User: The target is a CpcD-like domain-containing protein from Nostocales cyanobacteria, possibly just one domain of it.
Target: MTYLQALAEFFAWTFPWWGVCHLSFEPSSRTIYIHCQTPGRREAILKNATAIANLDIGVDRFIIIQPGYSDITIPHISRNTSF
Starting antibody Fv: VH: QVQLQQSGPGLVKPSGTLSLTCAVSGASISSIGNWSWVRQSPGRGLEWIGGISHDGDTEYSPSLKSRVTMSVDQPKNQFSLHLTSVTAADTAVYYCARRSYPSEYWGQGTLVTVSS VL: DIQLTQSPSSLSVSVGDRVTITCRASQAIGKYLAWYQQKPGKAPKLLLYAASRLGSGVPSRFSGSGSGTDFTLTISSLQPEDFATYYCQHYSSGIFFGGGTKVEIK

Predicted structure:
């Protein structure tokens, strides 16, 4: 199981009201992209930005993408936080 | 070991407010995950009522959204359910639950009867 | 909303039988489906999540399969403690439960 697959499973289990999220990883920028599938779920993900910023999984940032909306960047906060 | 202990009245008058509290031990209410309420009745089976994340984000079942609120009391390590304008259809066993990937923990259940 | 339809609604079976319960979603939910066991007077107990992953302490006679819309819970050889009601639940968009399948002694 890839760690992106594990992260997608974590999101689906922990935040089911977000809907299905598709994740991709860009190694050169150390960025995980979170692709929102349903309208309005962008705001739900934003309400959880602190939880996302505290995920210590070896990336520098998360970017929320939804067609028709501006991208949102959530930088990683360098705290040792276990989920 | 995470444990969820429920409390609250088991009898509520019609048009009143159902209020339940879930006390958490073995984990901080601020830790990553979600806290939820589920109810079960003979007529509707199991029904998710709503959830609240560690940072206060809430989502409620569409069918109950207009009557439900949930809250967290961080100092007491507790979370609560309030359901307003109750009727006999709200008579059910109410459970609190905690999701912490990949685990899920449940309270003991509280029968709440709405007498008409 | 995505509806879950379980079948059958009840089963009469004997110890040692192979039990198969199905759950069908009205829309694709990927693999984001859980199975629960519930005995009278008790809270539901997580059996499986992500369609096929065993919950903590769940015996290996329980297995799950499926992706998309069609899912199956299998008990390979029913034990006396397995008489219970089983629920599927999706967590793909909100949380919703199936109607349950009661597994009872023949």
Where is the site?

Reply: It spans a helical stretch including E9, F10, A12 and W13, a loop from F15 to V20, and helical residues K47 to A51. All structures and binding outcomes here are computed, not measured. Numbering is sequential within each chain, and residues without a VH or VL label are the target's. Each design is compared with the template, the best so far.

User: What does VH S53->G + H54->S do in CDR-H2?

Reply: Computed binding goes up, and this becomes the template. Both old residues lay against F15, with VH H54 also reaching A51. Their smaller replacements only graze W17 and A51, while VH I32 takes over at F15. Less bulk may let the loop settle better, though neither mutation is tested alone.

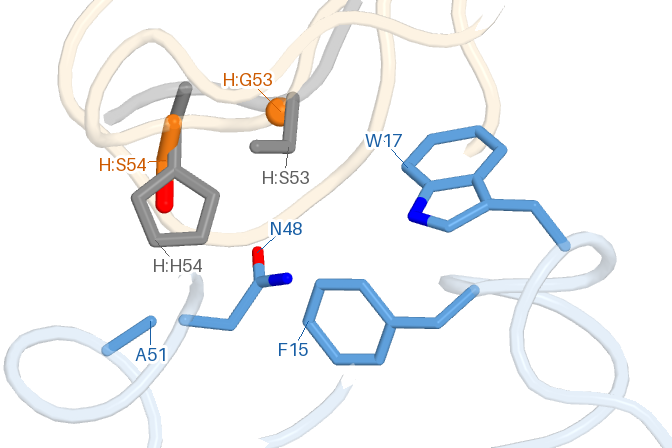
VH S53->G + H54->S near F15, W17 and A51, with old side chains gray, new ones orange and target residues blue. Only one of the repeated predictions is pictured each time, with dashes for its possible hydrogen bonds; the discussion ignores those that don't recur across predictions.

User: And VH D57->M, in the same loop?

Reply: The calculation favors it, so it is kept. Aspartate made a salt bridge with K47 and a hydrogen bond to N48. Methionine simply rests against K47, and VH D55 picks up the bond to N48, which may offset the loss.

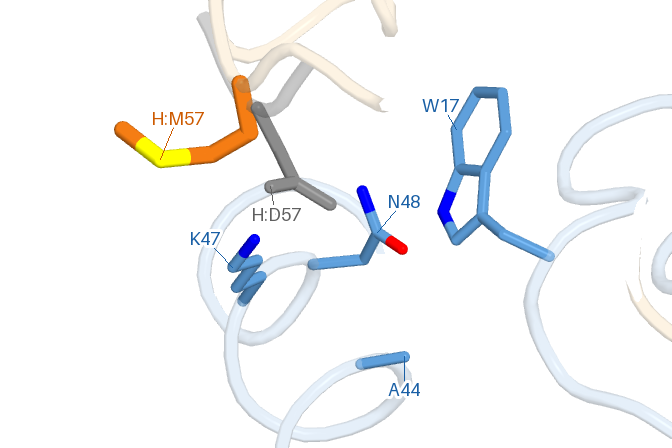
VH D57->M near K47 and N48.

User: How about VH Y101->R in CDR-H3 + VL S93->Q in CDR-L3?

Reply: It is a far poorer predicted binder. Tyrosine hydrogen-bonded to E9 and nestled against E9, F10 and W13, whereas arginine only skims them. VL Q93 keeps its backbone bond to P16 and gains a hydrogen bond to R41, so the lost ring is the likelier cause.

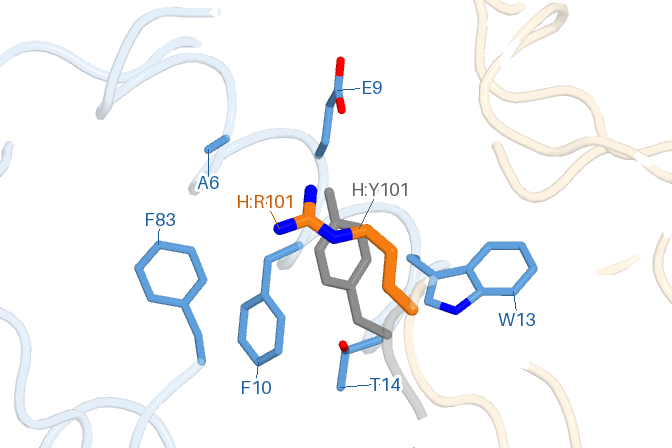
VH Y101->R near E9, F10 and W13.

User: What about VH I52->L + VL K31->H + Y32->I + Y91->F?

Reply: It underperforms badly in silico, and the model cannot place it reliably. VH I52 had no consistent contact. In CDR-L1, VL K31 paired with E9's charge and VL Y32 lay against E9 and A12; in CDR-L3, VL Y91 covered A12 and W13. Disturbing these together may undo the grip on the helix.

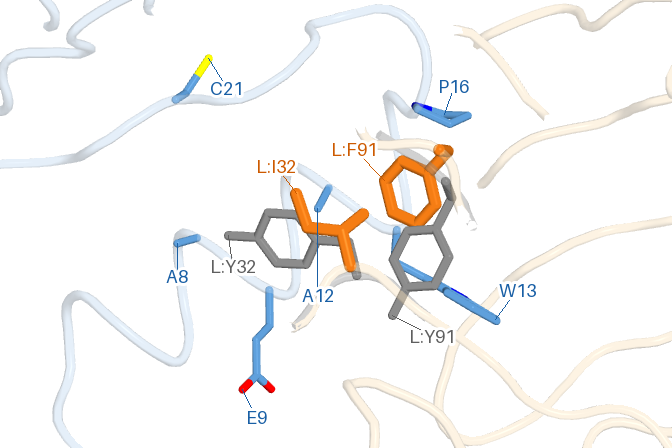
VL Y91->F + Y32->I, laid onto the template's pose, near E9, A12 and W13.

User: What does VH S100->E do in CDR-H3?

Reply: Computed binding goes down. Serine and glutamate both just brush W13, so the contacts don't explain the drop.

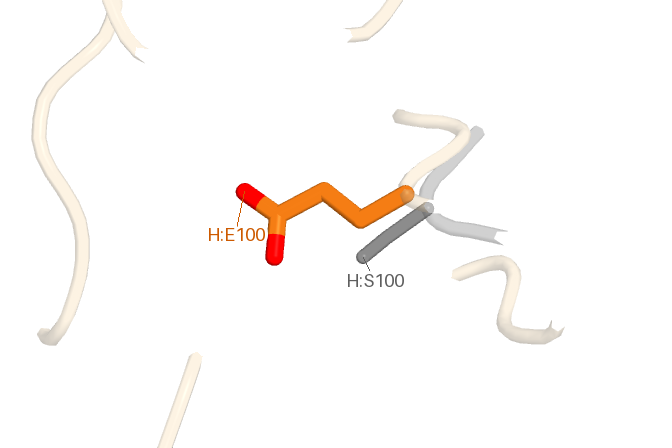
VH S100->E, with no target residue close enough to draw.

User: And VH I32->T + E104->V + VL Y91->M + I95->Y?

Reply: It is much less likely to bind, by the model, and its placement is uncertain. VH I32 in CDR-H1 contacted F10, VH E104 in CDR-H3 and VL Y91 flanked W13, and VL I95 in CDR-L3 met P16. Each mutation reshapes a contact with a target ring, and none can be singled out.

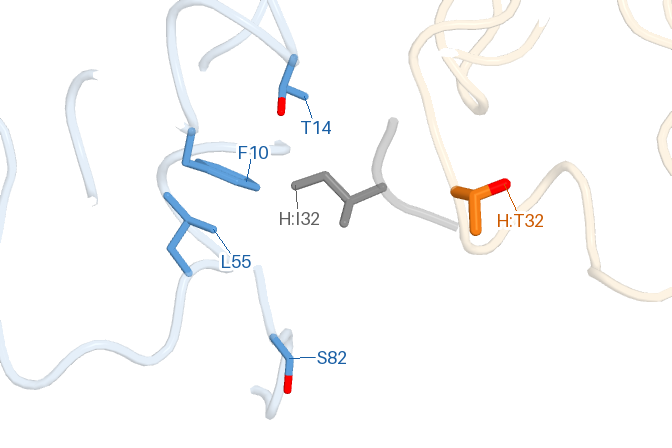
VH I32->T, laid onto the template's pose, near F10 and T14.

User: How does VL Y32->W fare in CDR-L1?

Reply: It outperforms the template in silico and replaces it. Tryptophan keeps tyrosine's contacts with E9 and A12 and extends to A8. Small alanines probably leave room for a broad ring to lie along the helix.

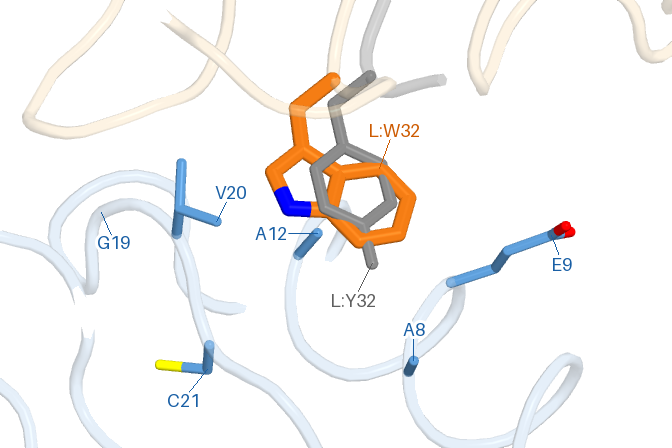
VL Y32->W near A8, E9 and A12.

User: What about VH E59->Q in CDR-H2 + Y101->F?

Reply: The calculation strongly disfavors it. Glutamine stays against W17 but loses glutamate's salt bridge with K47. Phenylalanine keeps the ring contacts but lacks the hydroxyl that bonded to E9. Either polar loss could be responsible.

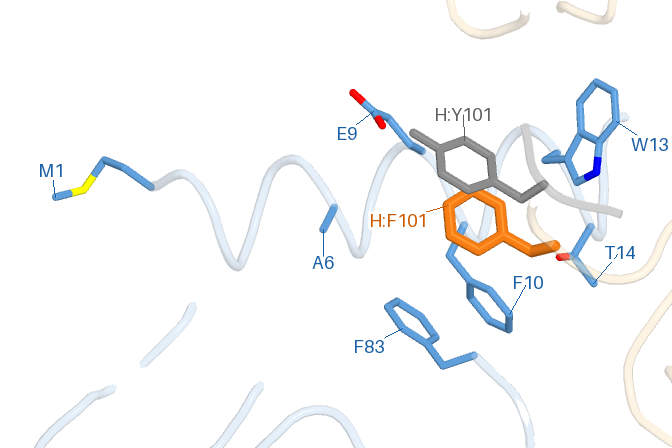
VH Y101->F near E9, F10 and W13.

User: And VH Y101->F + VL A28->L + R53->Y + G94->D?

Reply: Computed binding falls sharply. VH F101 again lacks the bond to E9, and VL Y53 in CDR-L2 trades arginine's salt bridge with E9 for a hydrogen bond. VL D94 in CDR-L3 loses glycine's backbone bond to P16, and VL L28 in CDR-L1 loses a faint touch on V20. Weaker polar anchoring is a plausible cause.

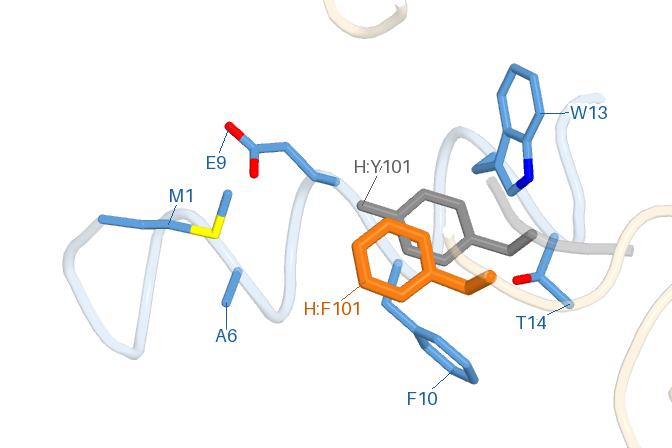
VH Y101->F near M1, E9, F10 and W13.

User: What of VH G33->A + D55->N + M57->N + VL W32->Y?

Reply: This is a poorer predicted binder. VH A33 in CDR-H1 grazes T14 as glycine did, and VH N57 adds a bond to K47's backbone. However, VH N55 loses aspartate's bond to N48, and VL Y32 retreats from A8 and E9. Those losses appear to outweigh new hydrogen bonds elsewhere.

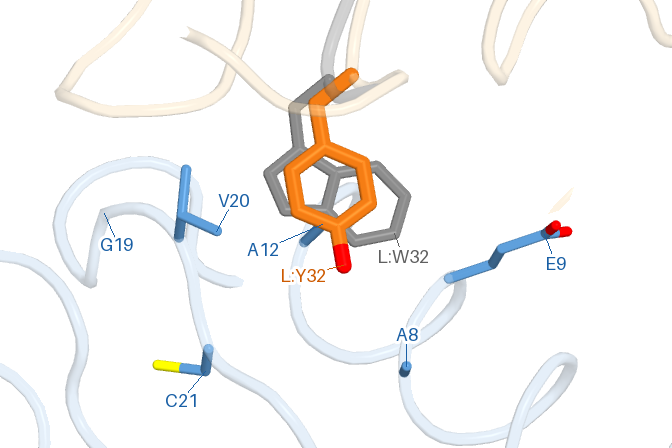
VL W32->Y near A8, E9 and A12.

User: How about VL I95->Q?

Reply: By the model, it is far less likely to bind. Glutamine still meets P16, but a polar amide probably suits proline's hydrocarbon ring less well than isoleucine does. The salt bridge between VH E59 and K47 also disappears.

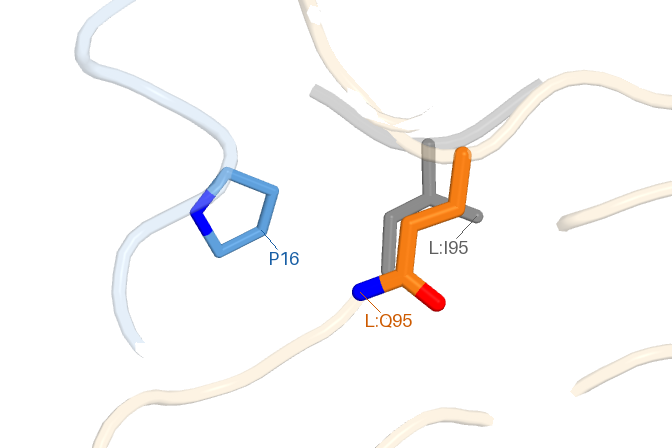
VL I95->Q beside P16.

User: And VH M57->N + S100->E + VL G30->Y + I95->W?

Reply: It is a better predicted binder, and all these mutations carry forward. VH N57 keeps the K47 contact and adds a bond to N48. In CDR-L1, VL Y30 leans on V20, which glycine hardly reached, and VL W95 replaces isoleucine against P16. Greater nonpolar coverage may help, but no mutation earns individual credit. VH E100, still only brushing W13, was disfavored alone and may be a passenger.

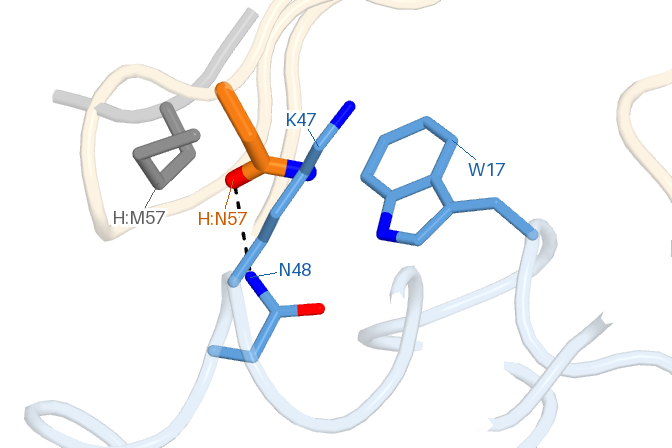
VH M57->N near W17, K47 and N48.

User: What about VH E59->L + VL I29->L + A50->I + Y91->L?

Reply: It underperforms severely in silico, with no dependable binding position. VH E59 lay against W17, VL I29 in CDR-L1 grazed V20, and VL A50 in CDR-L2 sat against E9. Isoleucine may crowd E9, and VL L91 removes a ring beside W13, but the cause is unresolved.

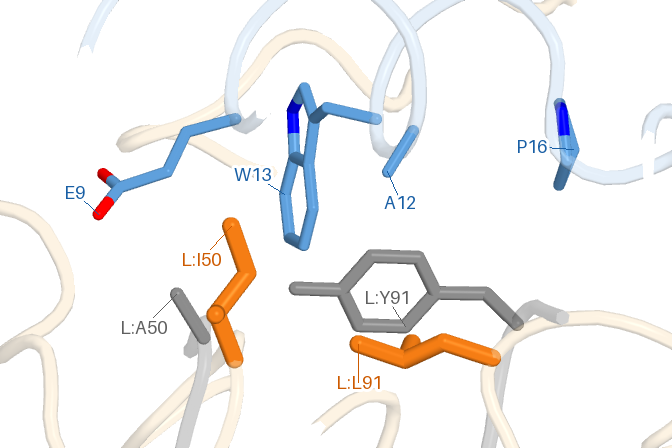
VL Y91->L + A50->I, laid onto the template's pose, near E9, A12 and W13.

User: What does VH S103->Y do in CDR-H3?

Reply: Computed binding stays about level, and the template stands. This position bonds to W13 through its own backbone, which either residue can do. The bond from VH D55 to N48 drops out at no evident cost.

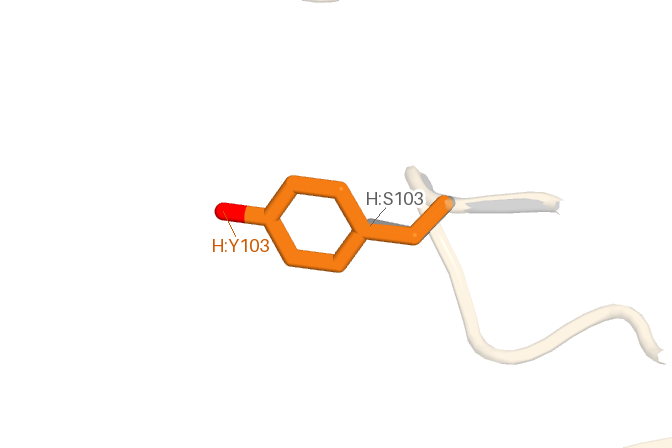
VH S103->Y, with no target residue close enough to draw.

User: And VH D55->S in CDR-H2?

Reply: It is heavily disfavored by the calculation. Aspartate fitted against N48, T50 and A51, hydrogen-bonding to N48 and to A51's backbone. The shorter serine only skims this helix. Since the N48 bond alone seems dispensable, losing the whole fit probably explains the drop.

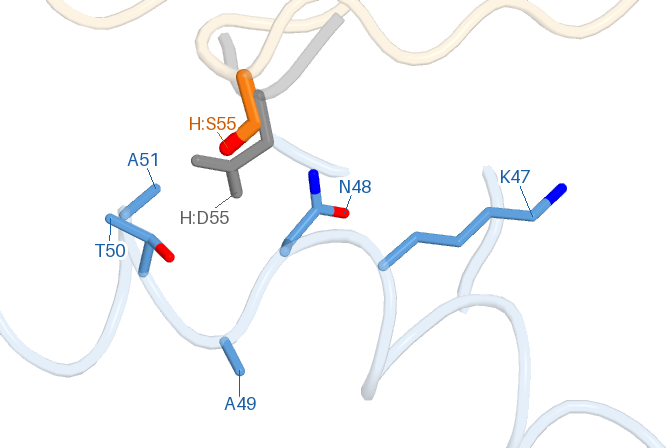
VH D55->S near N48, T50 and A51.

User: Which design is best overall?

Reply: The template carrying VH S53->G + H54->S + D57->N + S100->E + VL G30->Y + Y32->W + I95->W. It is a far better predicted binder than the start, with a confidently modelled interface.
Final sequence: VH: QVQLQQSGPGLVKPSGTLSLTCAVSGASISSIGNWSWVRQSPGRGLEWIGGIGSDGNTEYSPSLKSRVTMSVDQPKNQFSLHLTSVTAADTAVYYCARREYPSEYWGQGTLVTVSS VL: DIQLTQSPSSLSVSVGDRVTITCRASQAIYKWLAWYQQKPGKAPKLLLYAASRLGSGVPSRFSGSGSGTDFTLTISSLQPEDFATYYCQHYSSGWFFGGGTKVEIK

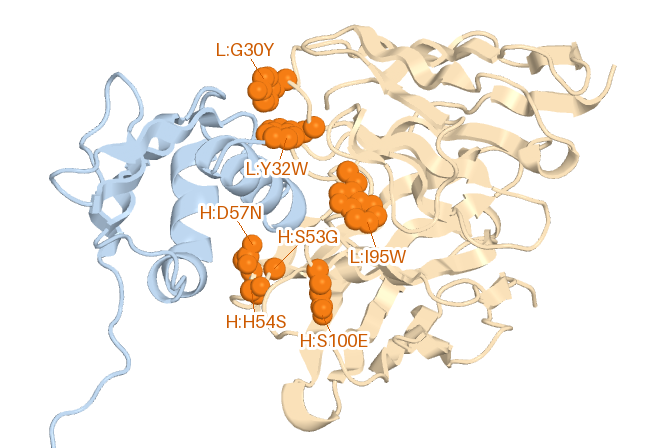
The final complex, with the target pale blue, the binder pale orange and side chains that differ from the start as orange spheres.

User: What does this target want from a binder?

Reply: The predictions favor an aromatic surround for W13, supplied by VH Y101 and VL Y49 and Y91, with polar partners for E9 in VH Y101's hydroxyl and VL R53's positive charge. They favor tryptophan at VL 32 over A8 and A12, and aspartate at VH 55 against N48 to A51.

The P16 to V20 loop appears to suit a hydrophobic side chain at VL 95, a ring at VL 30 and backbone bonds from CDR-L3. Small residues at VH 53 and 54 are favored as a pair, while VH 57 and 103 allow some variety.

Avoid serine at VH 55 and glutamine at VL 95, each strongly disfavored alone. Be wary, too, of replacing VH Y101, VH E59 or VL Y91: every design that does so is a far poorer predicted binder, though always with other mutations present.